# Side-chain requirements for a nanobody against a Rathayibacter DUF6966 protein

A surface that mixes charged and nonpolar groups poses a double problem: a binder must cover the nonpolar side chains without burying the neighbouring charges unpaired. The DUF6966 domain-containing protein from Rathayibacter presented such a site, with acidic, basic, aliphatic and aromatic residues close together on helices.

The target sequence, possibly one domain of the protein, was: MERTTTAVMAEIAAAIDEFRELAWVQDDRARSNAAIWLDQLFAEVTTRRDLRRAAAEALQLWGGMGSFSDVCCTHVDHAVERLRRALRAAQSWLLREG

The starting nanobody (VHH) was: QLQLVESGGGLVQAGGSLRLSCTASGSSGVLGWFRQGPGKEREFVAVILIRSGNIYYVDSVKGRFTISRDNAKNTLYLQMNSLKSEDTAVYYCAAMGPGGFEASYWGKGTRVTVSS

Computed backbone of the complex, before any changes:
């Protein structure tokens, strides 16, 4: 199924919310701060072009933050991977405006 | 703004059961159970995530504790079965406020003591 910009944005928002909730449960200030930054990054996204740009910047967390992909337990790992998958969907050539 | 009220704690023999309740006074973020045992740091016990509804438990309580929510009553439950002395703790319910970590809300706690 092709994915719209609106649907992918909604999935990213949901993944950020779950990530934030688990960071709070784990008392993980670094990940809590990352969640705030992610919210701000996507706050003004309105077009497919904006979404792709924001997602590309967000994906640098896996390459630039030494501890971001280091997870303590299975449920945190699942939330981080959910977020990563949602961001990758924004990079898909199948993404369409709408 | 958000107020959390716990109940249901008490003294119980090992192998026994207790049911904790937490009633919230408004819209809430994550509602979950945490505990602090004697001489230990506070640890999460069980949570239900708000958006996904996904449920997570600390490993030591899996299969013995069940978290549930009654949205009509705005109440979170923790059913604790097969209790062990290591479950002795003050149990707290907690919620994340709209700003996350900065607006966290905690109940006063309810004491659970498991005797042999």
């Amino acid at each position: 199924m092709e994915r719209t910009t609106t649907a992918v944005m909604a999935e990213i928002a949901a993944a950020i919310d779950e990530f934030r909730e688990l960071a709070w449960v784990q008392d993980d200030r670094a990940r809590s701060n990352a969640a705030i930054w992610l919210d701000q990054l996507f706050a003004e996204v309105t077009t497919r072009r904006d979404l792709r740009r924001a997602a590309a910047e967000a994906l640098q967390l896996w390459g630039g933050m030494g501890s971001f992909s280091d997870v303590c337990c299975t449920h945190v790992d699942h939330a981080v991977e959910r977020l990563r998958r949602a961001l990758r969907a924004a990079q898909s050539w199948l993404l369409r405006e709408g | 703004q958000l107020q959390l009220v716990e109940s249901g704690g008490g003294l119980v023999q090992a192998g026994g059961s207790l049911r904790l309740s937490c009633t919230a006074s408004g819209s809430s973020g994550v509602l979950g159970w945490f505990r602090q045992g004697p001489g230990k740091e506070r640890e999460f016990v069980a949570v239900i995530l708000i958006r996904s509804g996904n449920i997570y438990y600390v490993d030591s309580v899996k299969g013995r504790f069940t978290i549930s929510r009654d949205n009509a009553k705005n109440t979170l439950y923790l059913q604790m079965n097969s209790l062990k002395s290591e479950d002795t703790a003050v149990y707290y319910c907690a919620a994340m406020g709209p700003g996350g970590f900065e607006a966290s809300y905690w109940g006063k706690g309810t004491r659970v003591t498991v005797s042999s």

All structures and changes in binding were computed, and none was measured. Residues were numbered sequentially along each chain rather than by an antibody scheme. Each variant was made from, and compared with, the current lead. At first this was the starting nanobody, which could not be placed reliably on the target.

(1) Next to the current lead, the M96F variant was predicted to bind worse. The swap replaced a flexible thioether with a rigid aromatic ring early in CDR3, the nanobody's third binding loop. Neither version had a dependable pose, so no contact could account for the decline.

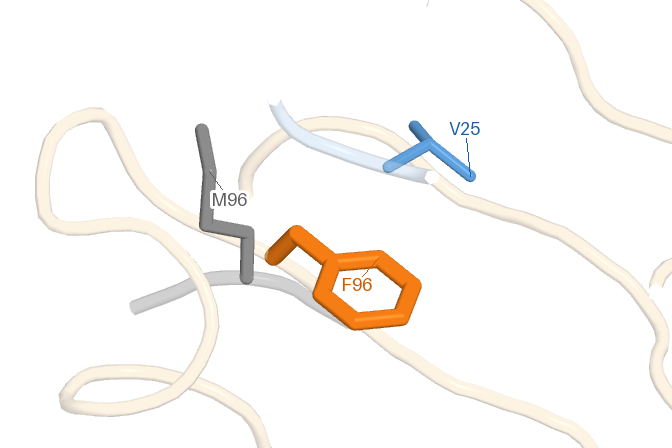
M96F near target Val25, with the earlier binder laid onto the new pose, the old side chain in gray, the new in orange and target residues in blue. Each close-up shows one of several predicted models, with close polar atoms joined by dashes; the discussion ignores those that don't recur across predictions.

(2) E102D was predicted to leave affinity about where it was. The shorter CDR3 side chain kept its negative charge and only grazed target Arg29, while the original glutamate had no reliable placement. The swap was not retained.

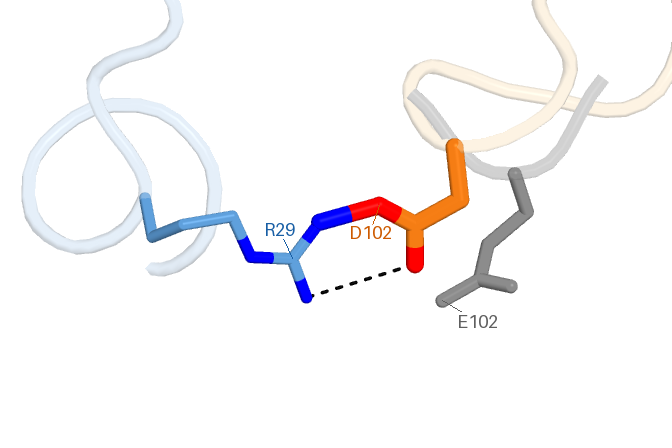
E102D shown with target Arg29.

(3) With F101E, the modelled complex remained about as stable as before. A carboxylate replaced a CDR3 ring whose contacts were uncertain, and it found no consistent partner on the target. The lead kept Phe101.

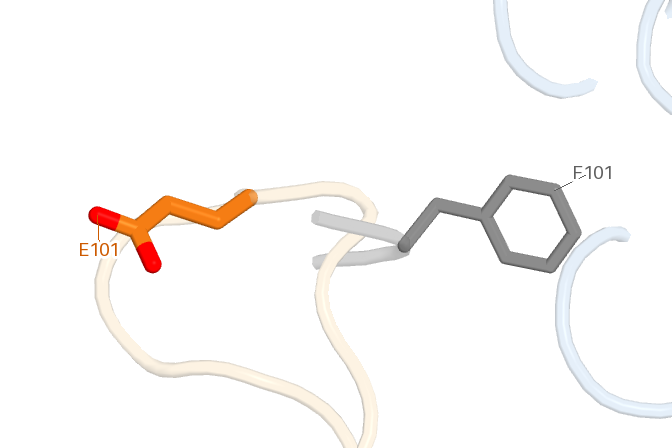
F101E, with the earlier binder laid onto the new pose and no target residue near enough to draw.

(4) The M96L variant was expected to bind less well than the lead. Leucine preserved hydrophobic character but was shorter and branched. No trustworthy pose emerged before or after, although the result suggested that hydrophobicity alone was insufficient here.

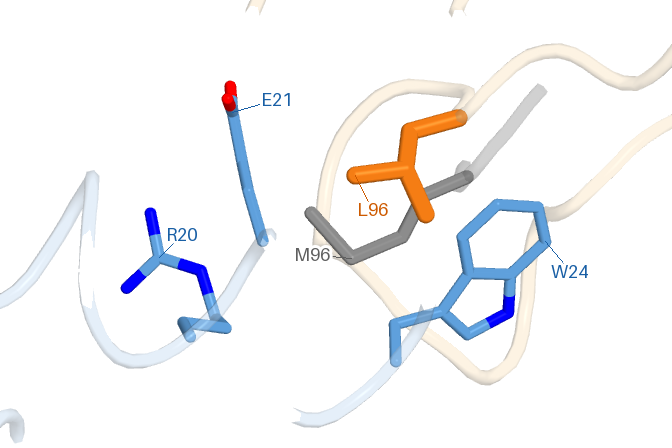
M96L shown with target Arg20, Glu21 and Trp24.

(5) S52G/M96L weakened predicted affinity. It combined the leucine swap with removal of a small hydroxyl side chain in CDR2, and the binding geometry stayed unresolved. Since M96L had already fared worse alone, the contribution of Gly52 was unclear.

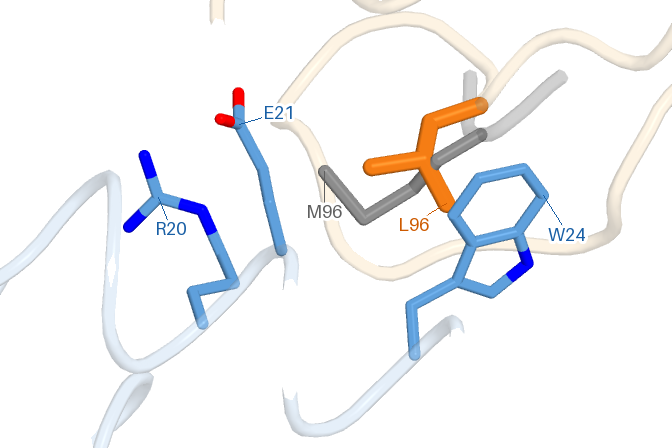
The M96L swap of S52G/M96L, with target Arg20, Glu21 and Trp24.

(6) Owing to S104Y, the computed complex weakened. Tyrosine kept a hydroxyl near the end of CDR3 but carried it much farther out, on a bulky ring. Size was a possible cause, though neither residue could be assigned contacts.

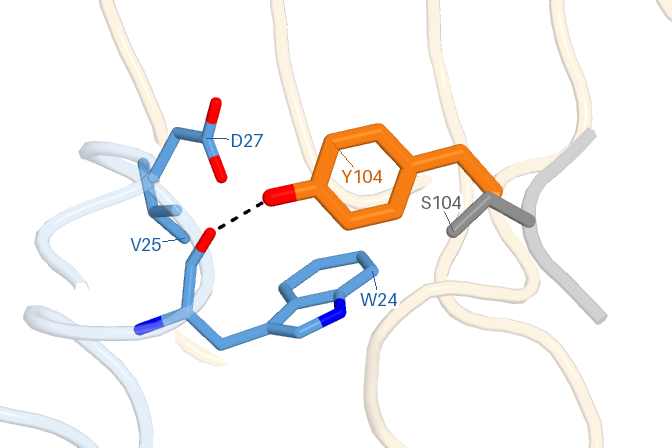
S104Y with target Trp24, Val25 and Asp27, the earlier binder superimposed on the new pose.

(7) Compared with the lead, the R51P variant was predicted to bind more poorly. Proline removed a positive charge from CDR2 and restricted its backbone. Either could have mattered against an acidic surface, but both poses were too uncertain to distinguish these explanations.

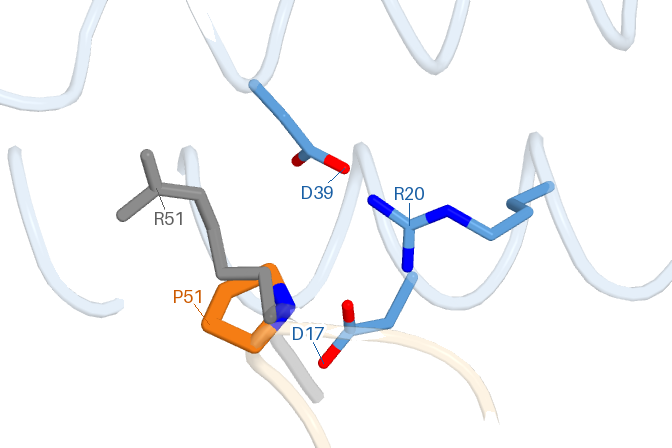
R51P with target Asp17, Arg20 and Asp39, the earlier binder laid onto the new pose.

(8) M96E lowered the computed affinity. It introduced a charge where the binder had been nonpolar, which would be costly if the position were buried. This remained an inference, because neither design docked convincingly.

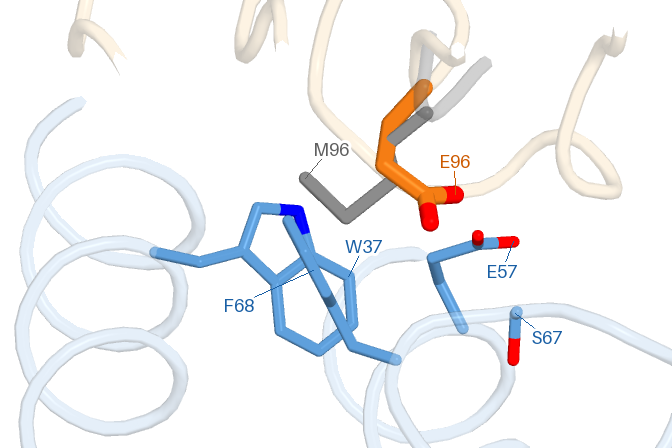
M96E with target Trp37, Glu57, Ser67 and Phe68, the earlier binder overlaid on the new pose.

(9) As a result of G100F, the complex was predicted to weaken. Glycine permits backbone turns that phenylalanine disfavours, so CDR3 may have lost a useful conformation. There were no reliable contacts on either side of the swap to test this idea.

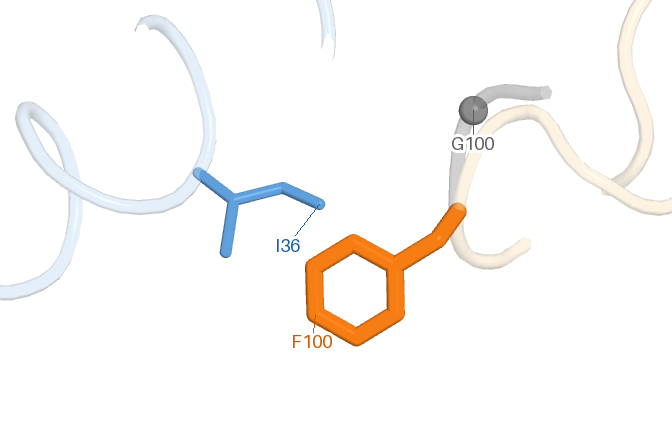
G100F shown with target Ile36.

(10) The L49H variant was modelled as a poorer binder than the lead. A polar imidazole replaced an aliphatic side chain in CDR2, perhaps sacrificing nonpolar packing, although the orientation on the target was undetermined for both.

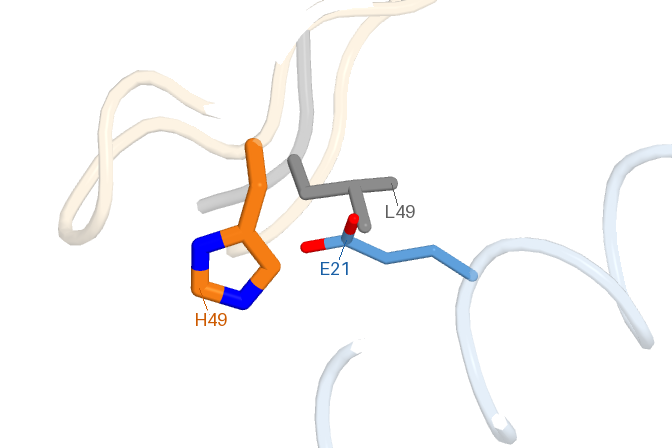
L49H with target Glu21, the earlier binder superimposed on the new pose.

(11) I50H/M96Y reduced the expected affinity, and the starting nanobody remained the lead. Polar aromatic rings replaced nonpolar side chains in CDR2 and CDR3. With no settled pose and neither swap tested alone, the loss could not be apportioned.

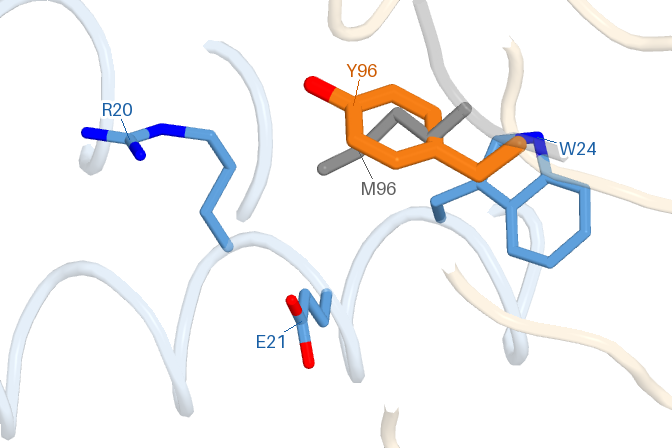
The M96Y swap of I50H/M96Y, with target Arg20, Glu21 and Trp24.

(12) Owing to G29N, the predicted complex strengthened greatly, and this variant became the lead. A credible pose appeared where there had been none, yet Asn29, in CDR1, only brushed target Glu21. So slight a contact did not explain so large a gain. Replacing a flexible glycine may instead have steadied the loop and positioned its neighbours.

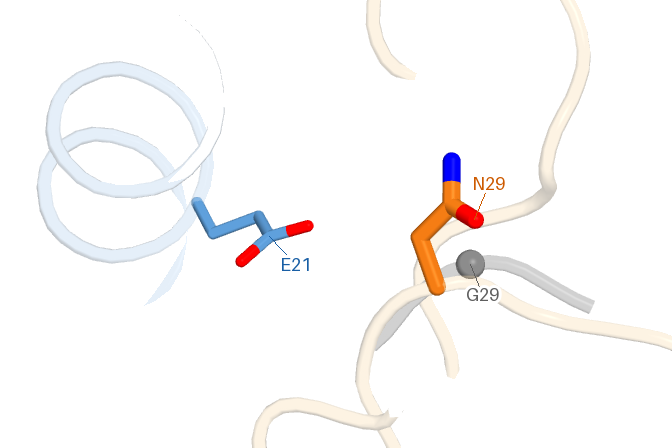
G29N shown with target Glu21.

(13) Next to this lead, the N29H/F101D variant was predicted to bind better, and both swaps were carried forward. His29 grazed target Glu21 as asparagine had. Binder Phe101 had rested against target Ile36, whereas Asp101 made no lasting contact. Meanwhile, neighbouring Glu102 gained packing and a salt bridge with target Arg20. CDR3 may therefore have exchanged a hydrophobic contact for a more useful ion pair, but neither swap could be credited separately.

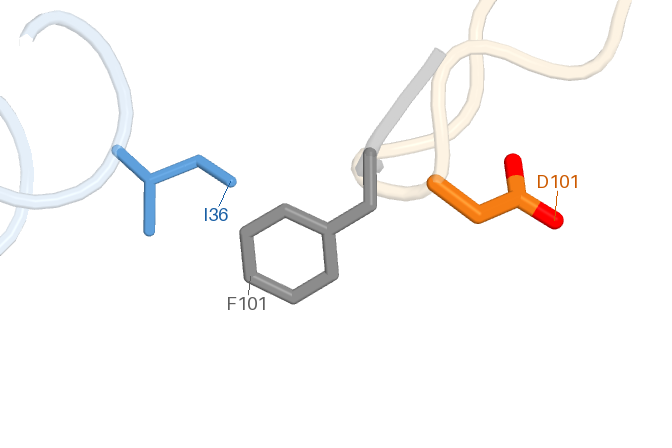
The F101D swap of N29H/F101D, with target Ile36.

(14) V30L sharply weakened predicted affinity. In the lead, Val30 of CDR1 lay against target Glu21 and Trp24; with leucine, the nanobody no longer had a dependable pose. That one extra carbon cost so much suggested a closely fitted space.

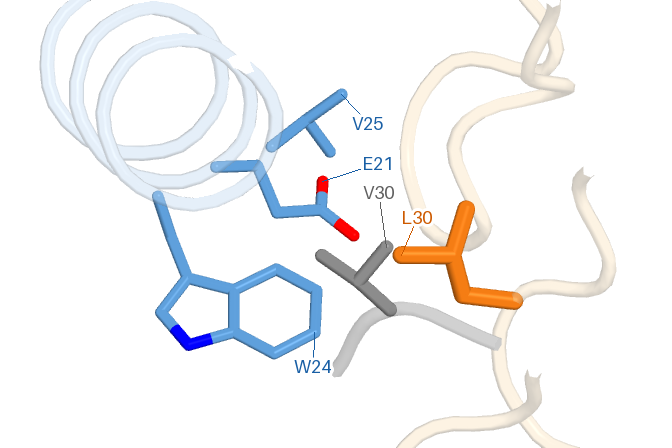
V30L shown with target Glu21, Trp24 and Val25.

(15) With S104W, the modelled complex became far weaker. Binder Ser104 had both packed against and hydrogen-bonded to target Trp24, whereas the new indole met target Val25 in a shifted pose. Binder Val30, Phe34 and Phe44 lost their respective contacts with target Trp24, Val25 and His75. The large ring probably displaced the nanobody, consistent with the earlier result for tyrosine.

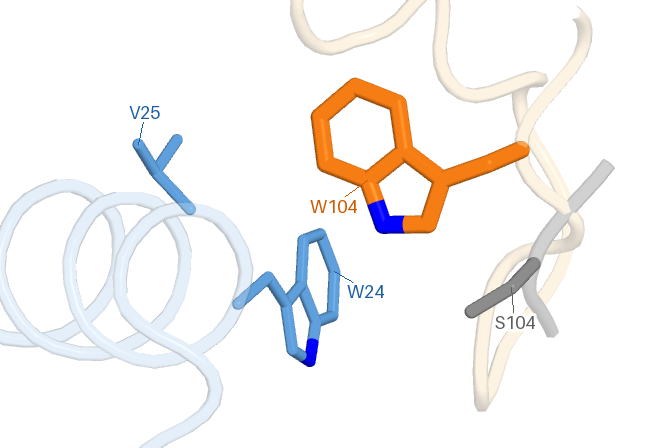
S104W shown with target Trp24 and Val25.

(16) Relative to the lead, the V30I variant was predicted to bind far worse. Isoleucine kept valine's branching next to the backbone, yet the packing against target Glu21 and Trp24 gave way to an uncertain pose. Together with V30L, this pointed to added volume as the likely difficulty, wherever the branch lay.

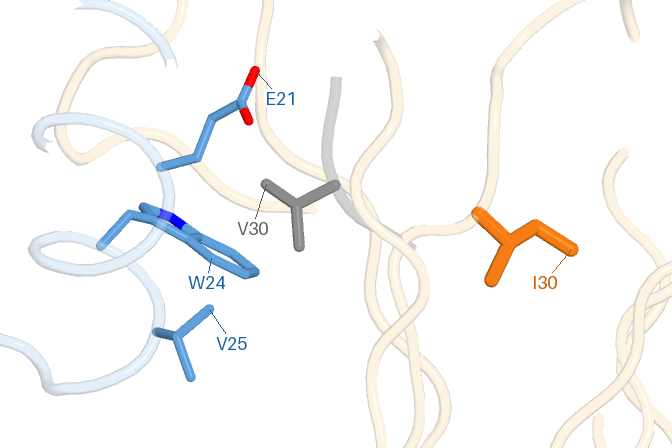
V30I with target Glu21, Trp24 and Val25, the variant laid onto the earlier design's pose.

(17) Y56L/E102G greatly reduced the computed affinity. Binder Tyr56, just beyond CDR2, had hydrogen-bonded to target Glu18 and lain against Leu22 and His75; leucine kept only the His75 contact. Gly102 gave up the packing and salt bridge with target Arg20 and merely skimmed Trp24. Elsewhere, binder Phe44 and Leu49 parted from target His75 and Glu18, respectively, and binder Arg51 lost its salt bridge to Glu21. The disruption thus spread across the interface, although each swap's share was unknown.

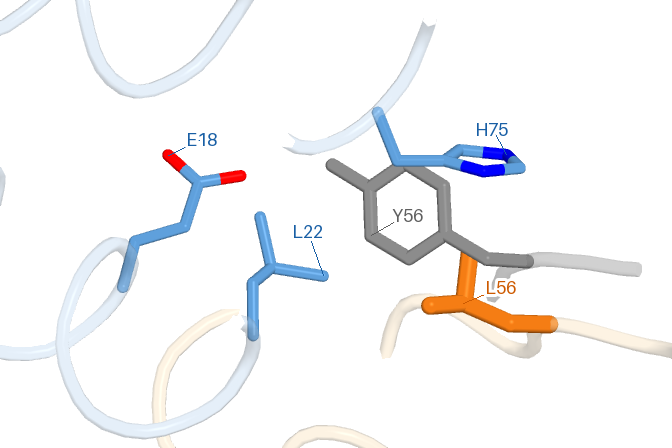
The Y56L swap of Y56L/E102G, with target Glu18, Leu22 and His75.

The best design overall was variant 13, which differed from the start by G29H/F101D. It was predicted to bind far better than the starting nanobody, and its interface was modelled with moderate confidence.

Its sequence was: QLQLVESGGGLVQAGGSLRLSCTASGSSHVLGWFRQGPGKEREFVAVILIRSGNIYYVDSVKGRFTISRDNAKNTLYLQMNSLKSEDTAVYYCAAMGPGGDEASYWGKGTRVTVSS

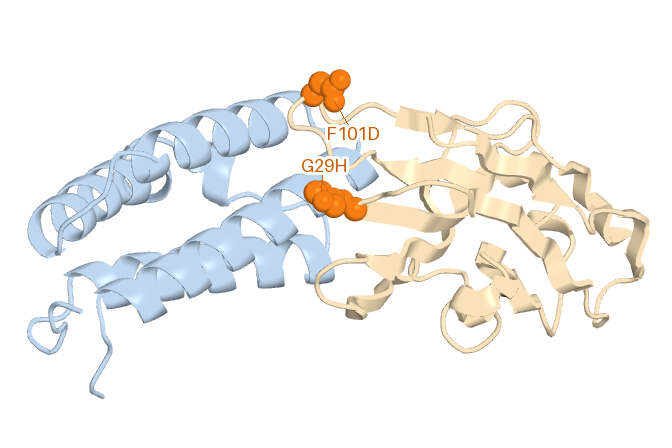
The whole final complex, with the target in pale blue, the binder in pale orange and the side chains that differ from the start as orange spheres.

Taken together, the predictions favored a binder that fitted closely around target Trp24 and Val25. Binder Val30, Phe34, Met96 and Ser104 met the tryptophan, while Phe34, Phe44 and Val47 covered the valine. Position 30 was best served by compact valine, and position 104 by a small hydrogen-bonding side chain. At position 96, flexible methionine outperformed branched, aromatic and acidic replacements, although those comparisons lacked reliable poses.

Around this patch, the predictions favored complementary polar groups. Binder Arg51 paired with target Asp17 and Glu21, despite lying near the like charge of Arg20, which in turn paired with binder Glu102. Binder Asn54 and Tyr56 hydrogen-bonded to target Glu18, with the tyrosine ring also covering Leu22 and His75, and binder Leu49 lay against Glu18, Glu21 and Leu22. The roles of binder positions 34, 44, 47 and 54 rested on modelled contacts alone, since none was varied.

At the margins, the preferred designs had asparagine or histidine in place of glycine at position 29, and the best needed no aromatic ring at 101. The changes to avoid, on these predictions, were added bulk at 30, 100 or 104, histidine at 49, proline at 51, and the joint removal of Tyr56 and Glu102.